Substitutions in a minibinder against FlgN

The target is FlgN, a bacterial flagellar protein. Its site is an extended, mostly helical surface where leucines and aromatic residues lie among polar and charged side chains.

Target sequence: MATRHQWLSQWIQESQRVLPLLTAYRDALVRRDLAALDTLHARLQPALQRLERLRSDMPQGADFAELGDTATLQAALQVARAIDEVLQSAYDIILNELDYTHALMAMLSRAAEREHYSPMHAPSAAPALMLNTEV

The starting design is a 65-residue minibinder with three helices.

Starting sequence: MSDYKERLRRAEKIVNDFEVIQDNTVETFLAAFTDDPEKPLKKHREKVKKPKRLRKRIEKLFKEL

Folding the sequences together gives this model.
């Protein structure tokens, strides 16, 4: 009861702290800002450790809906929904990025194979148009 | 090639971070309620499979190197 309510309130607070960092992380993916991604990864680690500790300390065997505190339960739902929406958007962005990068690698591999099979070439002769400027 | 390998490694790191967030926020929320407290999160449950699909994709791409 009090312990369950206290745990849920702390979980909401920590999840609310993570939400803006996660949103910034997704925005950096959209911009392809590699430096921001590295910074956000580092900034996120302490928050993740706190969330993991909270998860391990979660009171067992209790349905938190039984607390009867509608405002706290709605806040928990709101932050969980917001995080889920950002995560799903971010997963789609990463998938699209992987597909683009894979296509680039495939093109580079094909170019390398042509280099293996092609003999060395001199550039072709200048166009005939430059030779006929007087007539 | 080295740019592609580094991009894959970064994607793996990002997916790892996102999976930890998902496990300790969304999944924890669902575990905290023995009954279904909210239909919208149930509808989003199918979406929680995306990080597993992404990890498999990344692993397959590493094997192709």
């Amino acid at each position: 009861m009090a312990t369950r309510h206290q745990w849920l309130s702390q979980w909401i607070q920590e999840s609310q702290r993570v939400l803006p960092l996660l949103t910034a992380y997704r925005d950096a993916l959209v911009r392809r800002d590699l430096a921001a991604l590295d910074t956000l990864h580092a900034r996120l680690q302490p928050a993740l450790q706190r969330l993991e500790r909270l998860r391990s300390d979660m009171p067992q065997g209790a349905d938190f809906a039984e607390l009867g505190d509608t405002a706290t339960l709605q806040a928990a739902l709101q932050v969980a929904r917001a995080i889920d929406e950002v995560l799903q958007s971010a997963y789609d962005i990463i998938l699209n990025e992987l597909d683009y990068t894979h296509a680039l690698m495939a093109m580079l591999s094909r170019a390398a194979e042509r280099e293996h099979y092609s003999p060395m070439h001199a550039p072709s002769a200048a166009p005939a148009l430059m030779l006929n400027t007087e007539v | 090639m080295s740019d592609y390998k580094e991009r894959l490694r970064r994607a793996e790191k990002i997916v790892n971070d996102f999976e930890v967030i998902q496990d300790n926020t969304v999944e924890t929320f669902l575990a905290a309620f023995t009954d279904d407290p909210e239909k919208p999160l149930k509808k989003h449950r199918e979406k929680v499979k995306k990080p597993k699909r992404l990890r498999k994709r990344i692993e397959k791409l590493f094997k192709e190197l």

All structures here are predicted, and the binding outcomes are computed from them rather than measured. Each mutant is built on the incumbent, the best design so far, and compared with it. Substitutions are always in the binder.

The first mutant is D17→E/F29→L/E38→R. Binder D17 hydrogen-bonds to target Y25, H41 and Q45, F29 lies against target W11, A76, L77 and A80, and E38 touches target L77. The mutant is predicted to perform worse than the incumbent and is dropped. E17 loses the bond to target Y25, L29 keeps only target L77 and A80, and R38 makes no lasting contact. A longer acid may fit the polar cluster less well, though any of these losses could be responsible.

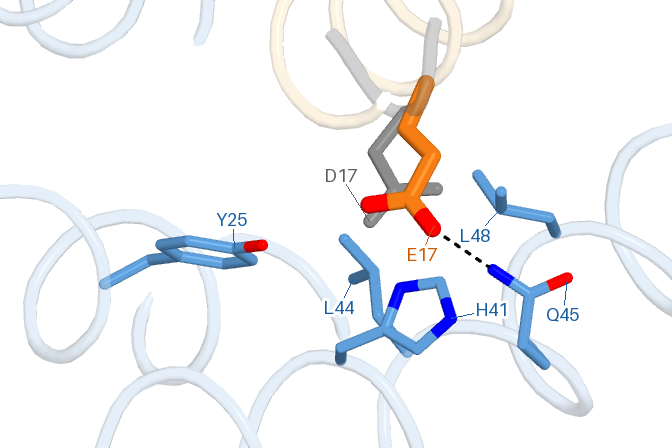
D17→E near target Y25, H41 and Q45, with the old side chain gray, the new one orange and target residues blue. Only one of the repeated predictions is pictured each time, with dashes for its possible hydrogen bonds; the discussion ignores those that don't recur across predictions.

In V15→M/V20→M/T25→M, the original residues touch target I94, L48/E52 and L51/I83, respectively. Of the two designs, the better predicted binder is the incumbent. M15 moves to target Y91 and M25 to target W11, while M20 keeps the same partners. Long, flexible methionines may be poor replacements for compact branched side chains here.

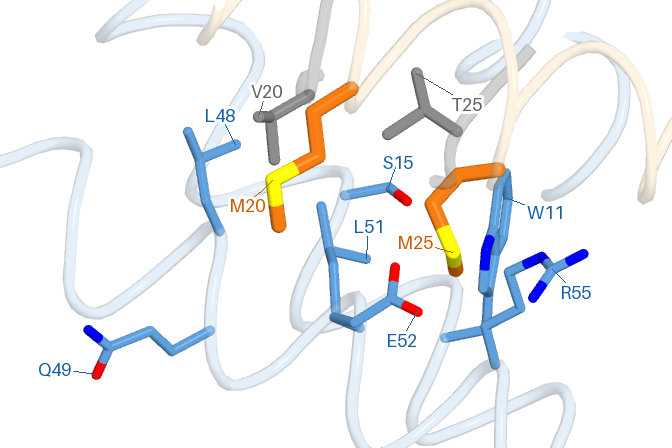
T25→M and V20→M among target W11, L48, L51, E52 and R55.

Next is N24→L/R57→K. Binder N24 touches target L51 and E52 and has a backbone hydrogen bond with target W11, while R57 forms a salt bridge with target D99. The pair likely leaves predicted complex formation unaffected, so the incumbent stays. L24 adds target L48 and R55 but loses the hydrogen bond, perhaps an even trade. K57 preserves the charge and the salt bridge.

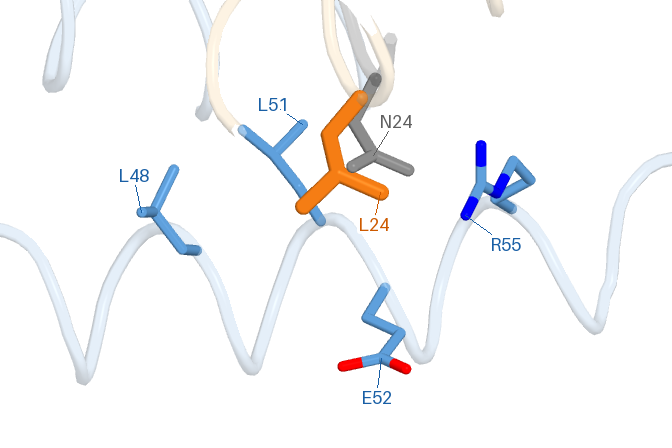
N24→L beside target L48, L51, E52 and R55.

K13→W/A31→L/L41→F enlarges three binder residues: K13 rests on target H41, A31 grazes target R55 and M58, and L41 touches target L77. The computed binding call is unchanged, and the incumbent is kept. W13 still meets only target H41, L31 remains peripheral, and F41 has no consistent partner. The added bulk apparently finds little to bury.

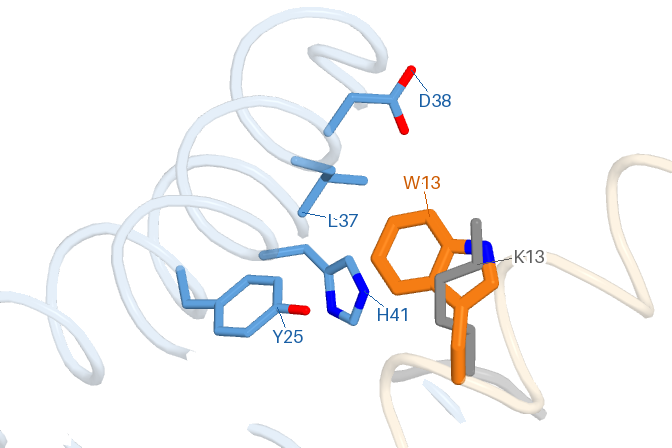
K13→W with target Y25, L37, D38 and H41.

Consider Y4→L/K47→E/L54→K. Binder Y4 lies on target T101, H102 and M105, K47 on target Q88, and L54 on target Y91, I94 and L95. The combination greatly worsens predicted binding and is discarded. The mutant cannot be placed reliably on the target, so its contacts are unknown. Putting lysine on a hydrophobic patch is a plausible cause, as is reversing a charge, but neither is isolated.

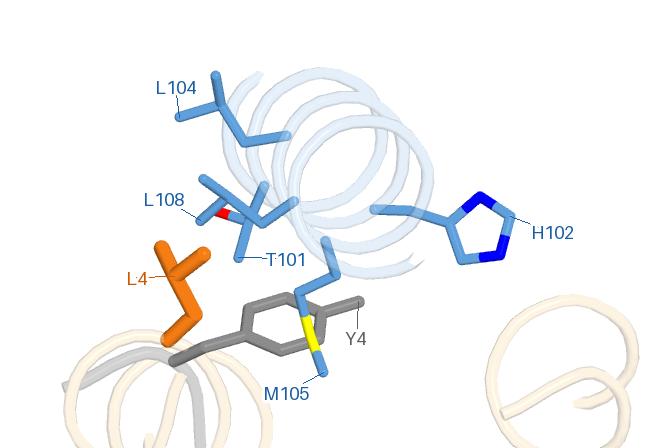
Y4→L with target T101, H102, L104, M105 and L108.

With R10→Q/E19→P/A32→I, the affected contacts are binder R10's salt bridge to target D38, E19's glancing contact with target Y91, and A32's backbone hydrogen bond with target F64. The mutant is predicted to perform far worse than the incumbent, which stays. The binder shifts, Q10 reduces the salt bridge to a hydrogen bond, and I32 touches target F64 and L73 without the backbone bond. Binder D17 also loses target Y25. Proline, which lacks a backbone amide hydrogen, may additionally distort the first helix.

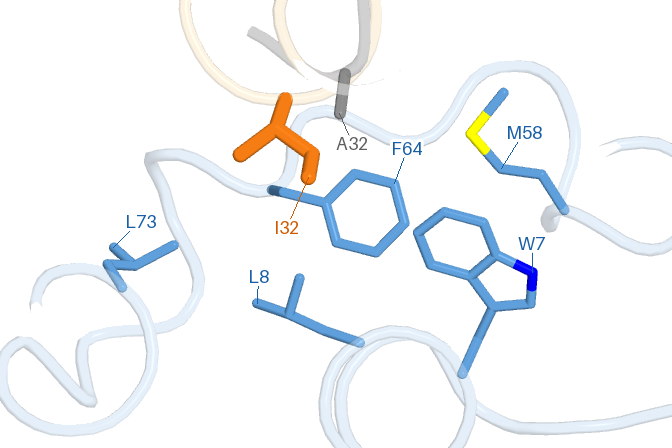
A32→I near target W7, L8, M58, F64 and L73.

Y4→I alone replaces the tyrosine lying on target T101, H102 and M105. Between this mutant and the incumbent, the better predicted binder is the mutant, which becomes the incumbent. I4 contacts target L104 and M105, and binder R57 gains a hydrogen bond to target H102 and contact with L98. A compact aliphatic side chain seems to suit the leucine and methionine surface better than a phenol ring.

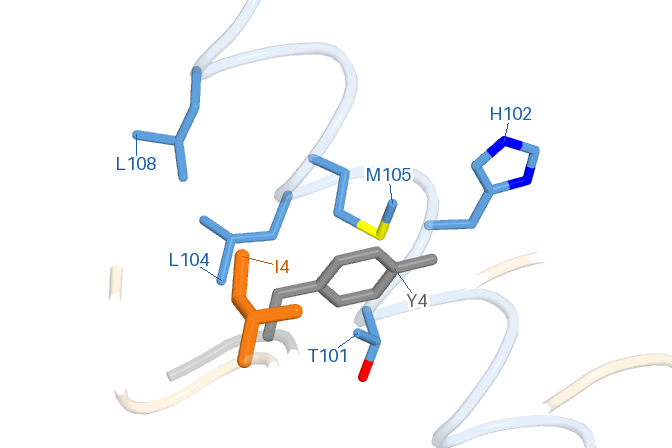
Y4→I with target T101, H102, L104, M105 and L108.

F18→L/T28→D changes two well-connected positions. Binder F18 sits among target L22, Y25, L29, L87, A90, Y91 and I94, and T28 touches target W7, W11 and R55. The pair likely favors complex formation in the model and is carried forward. L18 retains target Y25, L87, A90 and Y91, D28 has no stable partner, and binder I14 now reaches target I94. The thinner contacts do not explain the gain, and neither substitution can be credited alone.

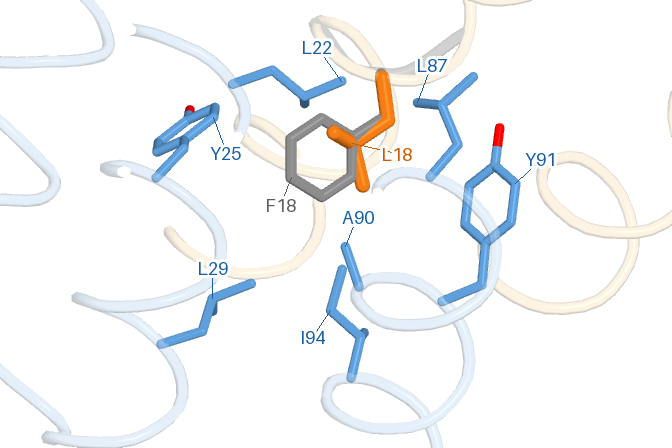
F18→L among target L22, Y25, L29, L87, A90, Y91 and I94.

L18→D then changes the leucine held by target Y25, L87, A90 and Y91. The computed binding call is greatly weakened, and leucine stays. No trustworthy arrangement of the complex emerges. Aspartate is close to leucine in size, so the likely problem is the cost of stripping water from a charge in a hydrophobic pocket.

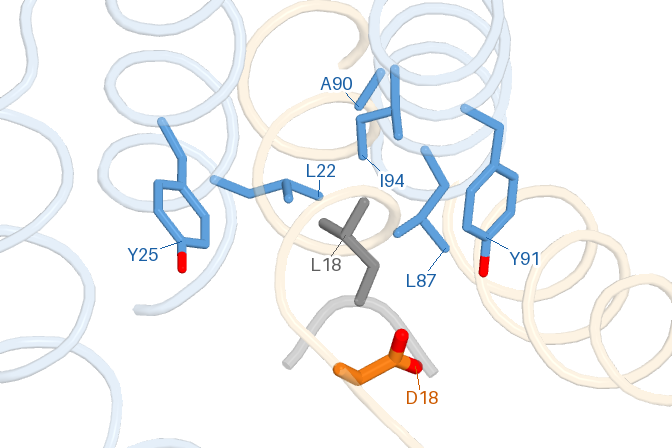
L18→D, laid onto the earlier design's pose, with target L22, Y25, L87, A90, Y91 and I94.

Consider L54→W, at the binder leucine that covers target Y91, I94 and L95. It makes predicted binding much worse and is rejected. W54 keeps target Y91 and L95 but loses I94. Binder Q22 and K50 no longer lie against target Y91, and R57 loses its bond to target H102. The indole is probably too large to seat here without disturbing its neighbors.

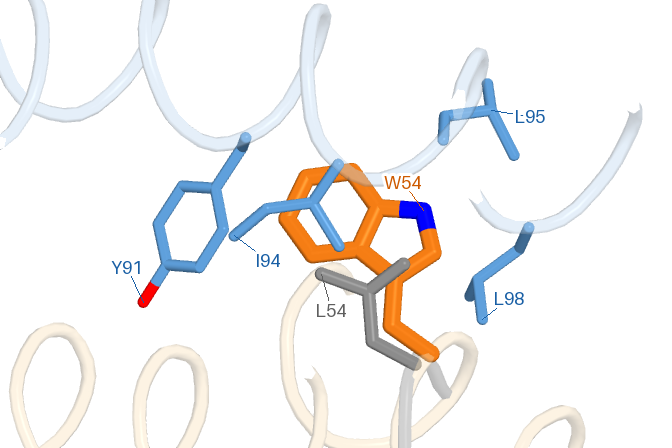
L54→W against target Y91, I94, L95 and L98.

L30→W replaces a leucine touching target F64, A76 and L77. The mutant is predicted to perform on par with the incumbent and is not adopted. W30 reaches target W7, L8 and W11, keeping F64 and A76 but losing L77. This region appears to have room for a large ring, although wider contact brings no clear benefit.

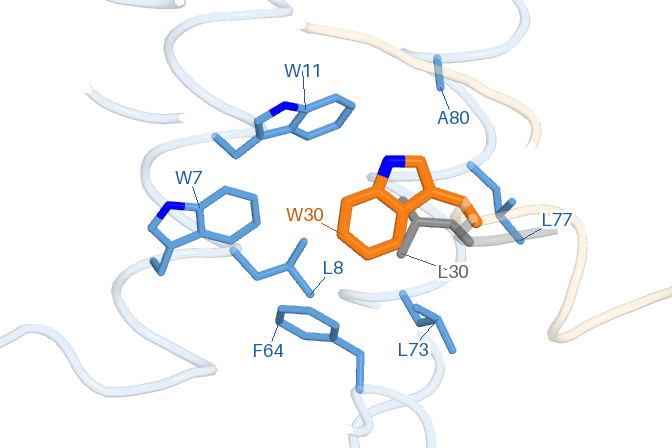
L30→W among target W7, L8, W11, F64, L73, L77 and A80.

In R10→I/V20→I/R57→E, binder R10 and R57 start with salt bridges to target D38 and D99, and V20 touches target L48 and E52. Of the two designs, the incumbent is expected to bind better. Both bridges disappear: I10 touches only target L34, and E57 hardly reaches target L98. I20 keeps its partners, so lost charge pairing is the likelier explanation, although the two bridges cannot be weighed separately.

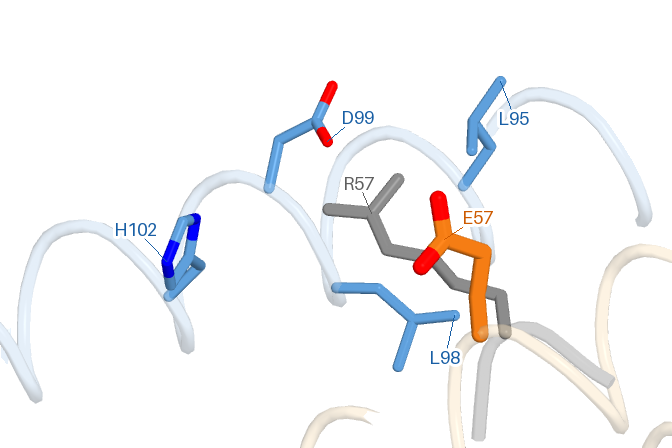
R57→E near target L95, L98, D99 and H102.

L30→W/K50→S combines the substitution at binder L30, which touches target F64, A76 and L77, with one at K50, which hydrogen-bonds to target Q88 and lies on Y91. Together they likely leave modelled complex formation unaffected, and the incumbent remains. The binder repositions, with W30 now on target L77, A80 and R81 and hydrogen-bonded to D84. S50 has no regular contact, and binder R10 loses its salt bridge. Gains and losses may cancel.

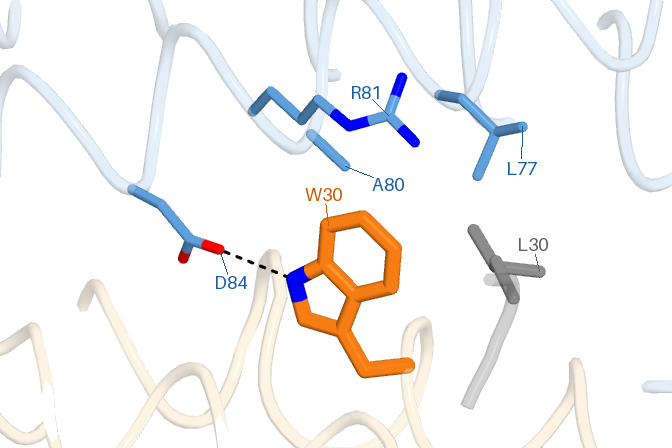
L30→W near target L77, A80, R81 and D84, with the old binder laid onto the new pose.

I21→D alters an isoleucine set among target V18, L22, L48 and L87. The computed binding call is weakened, so isoleucine is retained. The binder moves, leaving D21 only brushing target R55, and binder I4, K13 and I14 lose contacts too. As at position 18, the hydrophobic surroundings probably cannot accommodate a carboxylate.

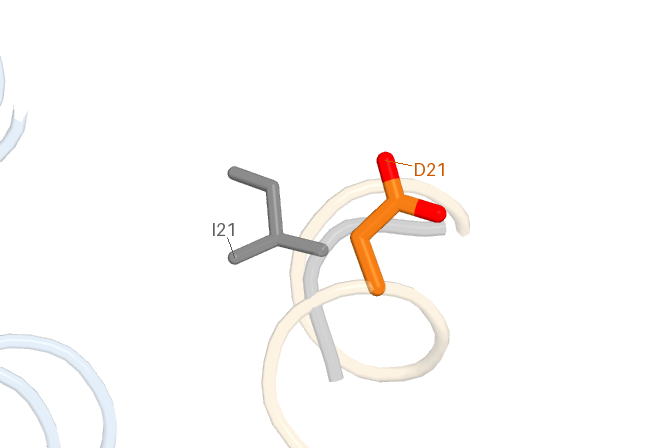
I21→D with the old binder laid onto the new pose and no target residue near enough to draw.

Consider I4→V/F33→Y/R57→K. Binder I4 touches target L104 and M105, F33 touches target D63, and R57 engages target L98, D99 and H102. The set leaves predicted binding about the same and is not taken up. V4 keeps its partners, Y33 hydrogen-bonds to the backbone of target A62, and K57 holds the salt bridge but loses target H102. These conservative changes seem to preserve the chemistry that matters.

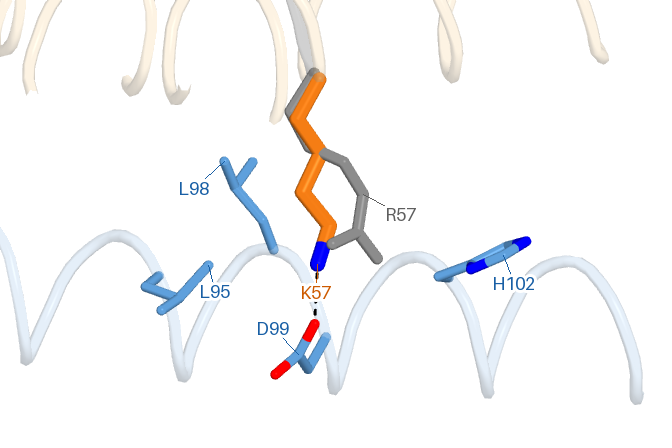
R57→K with target L95, L98, D99 and H102.

In L8→W/N24→S/E27→W, binder L8 only skims target L98 and T101, and N24 contacts target W11, L51, E52 and R55. Binder E27 lies on target A80 and R81, close to the like-charged D84. The mutant is predicted to perform better and becomes the incumbent. W8 rests on target T101 and M105 and hydrogen-bonds to T101, while S24 keeps the backbone bond with target W11. W27 covers target L77, A80 and R81 and hydrogen-bonds to D84. Burying more surface and removing a repulsion could both help, though the contributions are not separated.

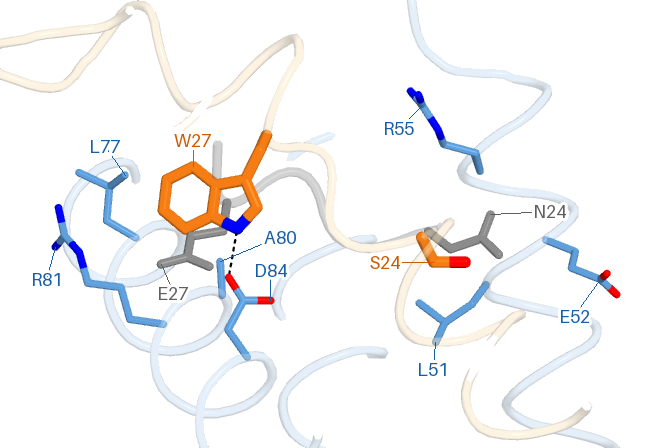
N24→S and E27→W with target L51, E52, R55, L77, A80, R81 and D84.

W27→A/R57→K changes the tryptophan on target L77, A80, R81 and D84 and the arginine paired with target D99. Of the two designs, the incumbent is by far the better predicted binder. A27 makes no sustained contact, and binder Q22 loses its bond to target D84, whereas K57 keeps the salt bridge. Since R57→K appears in two earlier mutants that matched their incumbents, losing the tryptophan is the likelier cause.

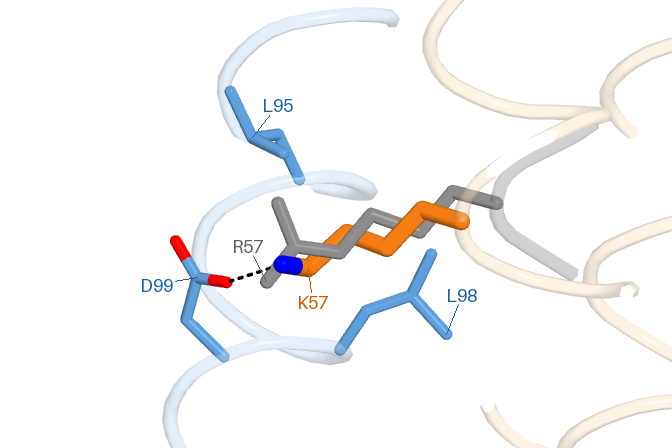
R57→K beside target L95, L98 and D99.

The best design overall carries Y4→I/L8→W/F18→L/N24→S/E27→W/T28→D. It is predicted to bind far better than the starting design, with a confidently modelled interface in which binder D28 now forms a salt bridge with target R55.

Final sequence: MSDIKERWRRAEKIVNDLEVIQDSTVWDFLAAFTDDPEKPLKKHREKVKKPKRLRKRIEKLFKEL

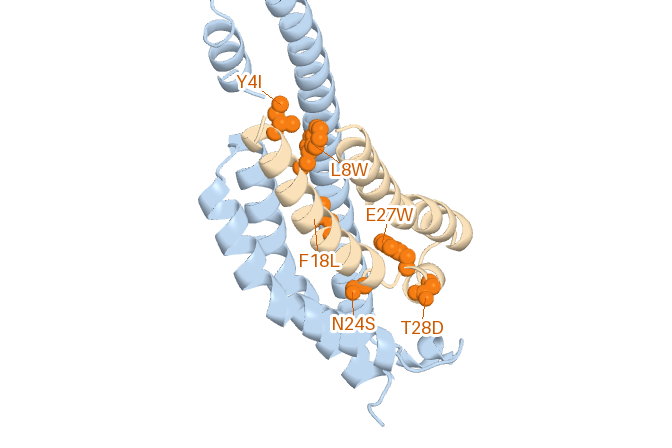
The final complex, with the target pale blue, the binder pale orange and side chains that differ from the start as orange spheres.

The predictions favor hydrophobic side chains of moderate size at the heart of the interface: binder L18 against target L87 and Y91, I21 among target V18, L22, L48 and L87, and L54 on target Y91, I94 and L95. Position 4 suits a small branched residue facing target L104 and M105. Tryptophan appears useful at position 27, where it covers target L77, A80 and R81 and donates a hydrogen bond to D84, and possibly at position 8, beside target T101.

Around this core, the predictions favor keeping positive charges at binder positions 10 and 57, opposite target D38 and D99, and aspartate at 17 for target Y25, H41 and Q45, although that evidence comes from combined substitutions. They argue most directly against acids at binder positions 18 and 21 and tryptophan at 54. Lysine at 54 and proline in the first helix are also suspect, and extra bulk at 13, 30, 31 or 41 shows no predicted advantage.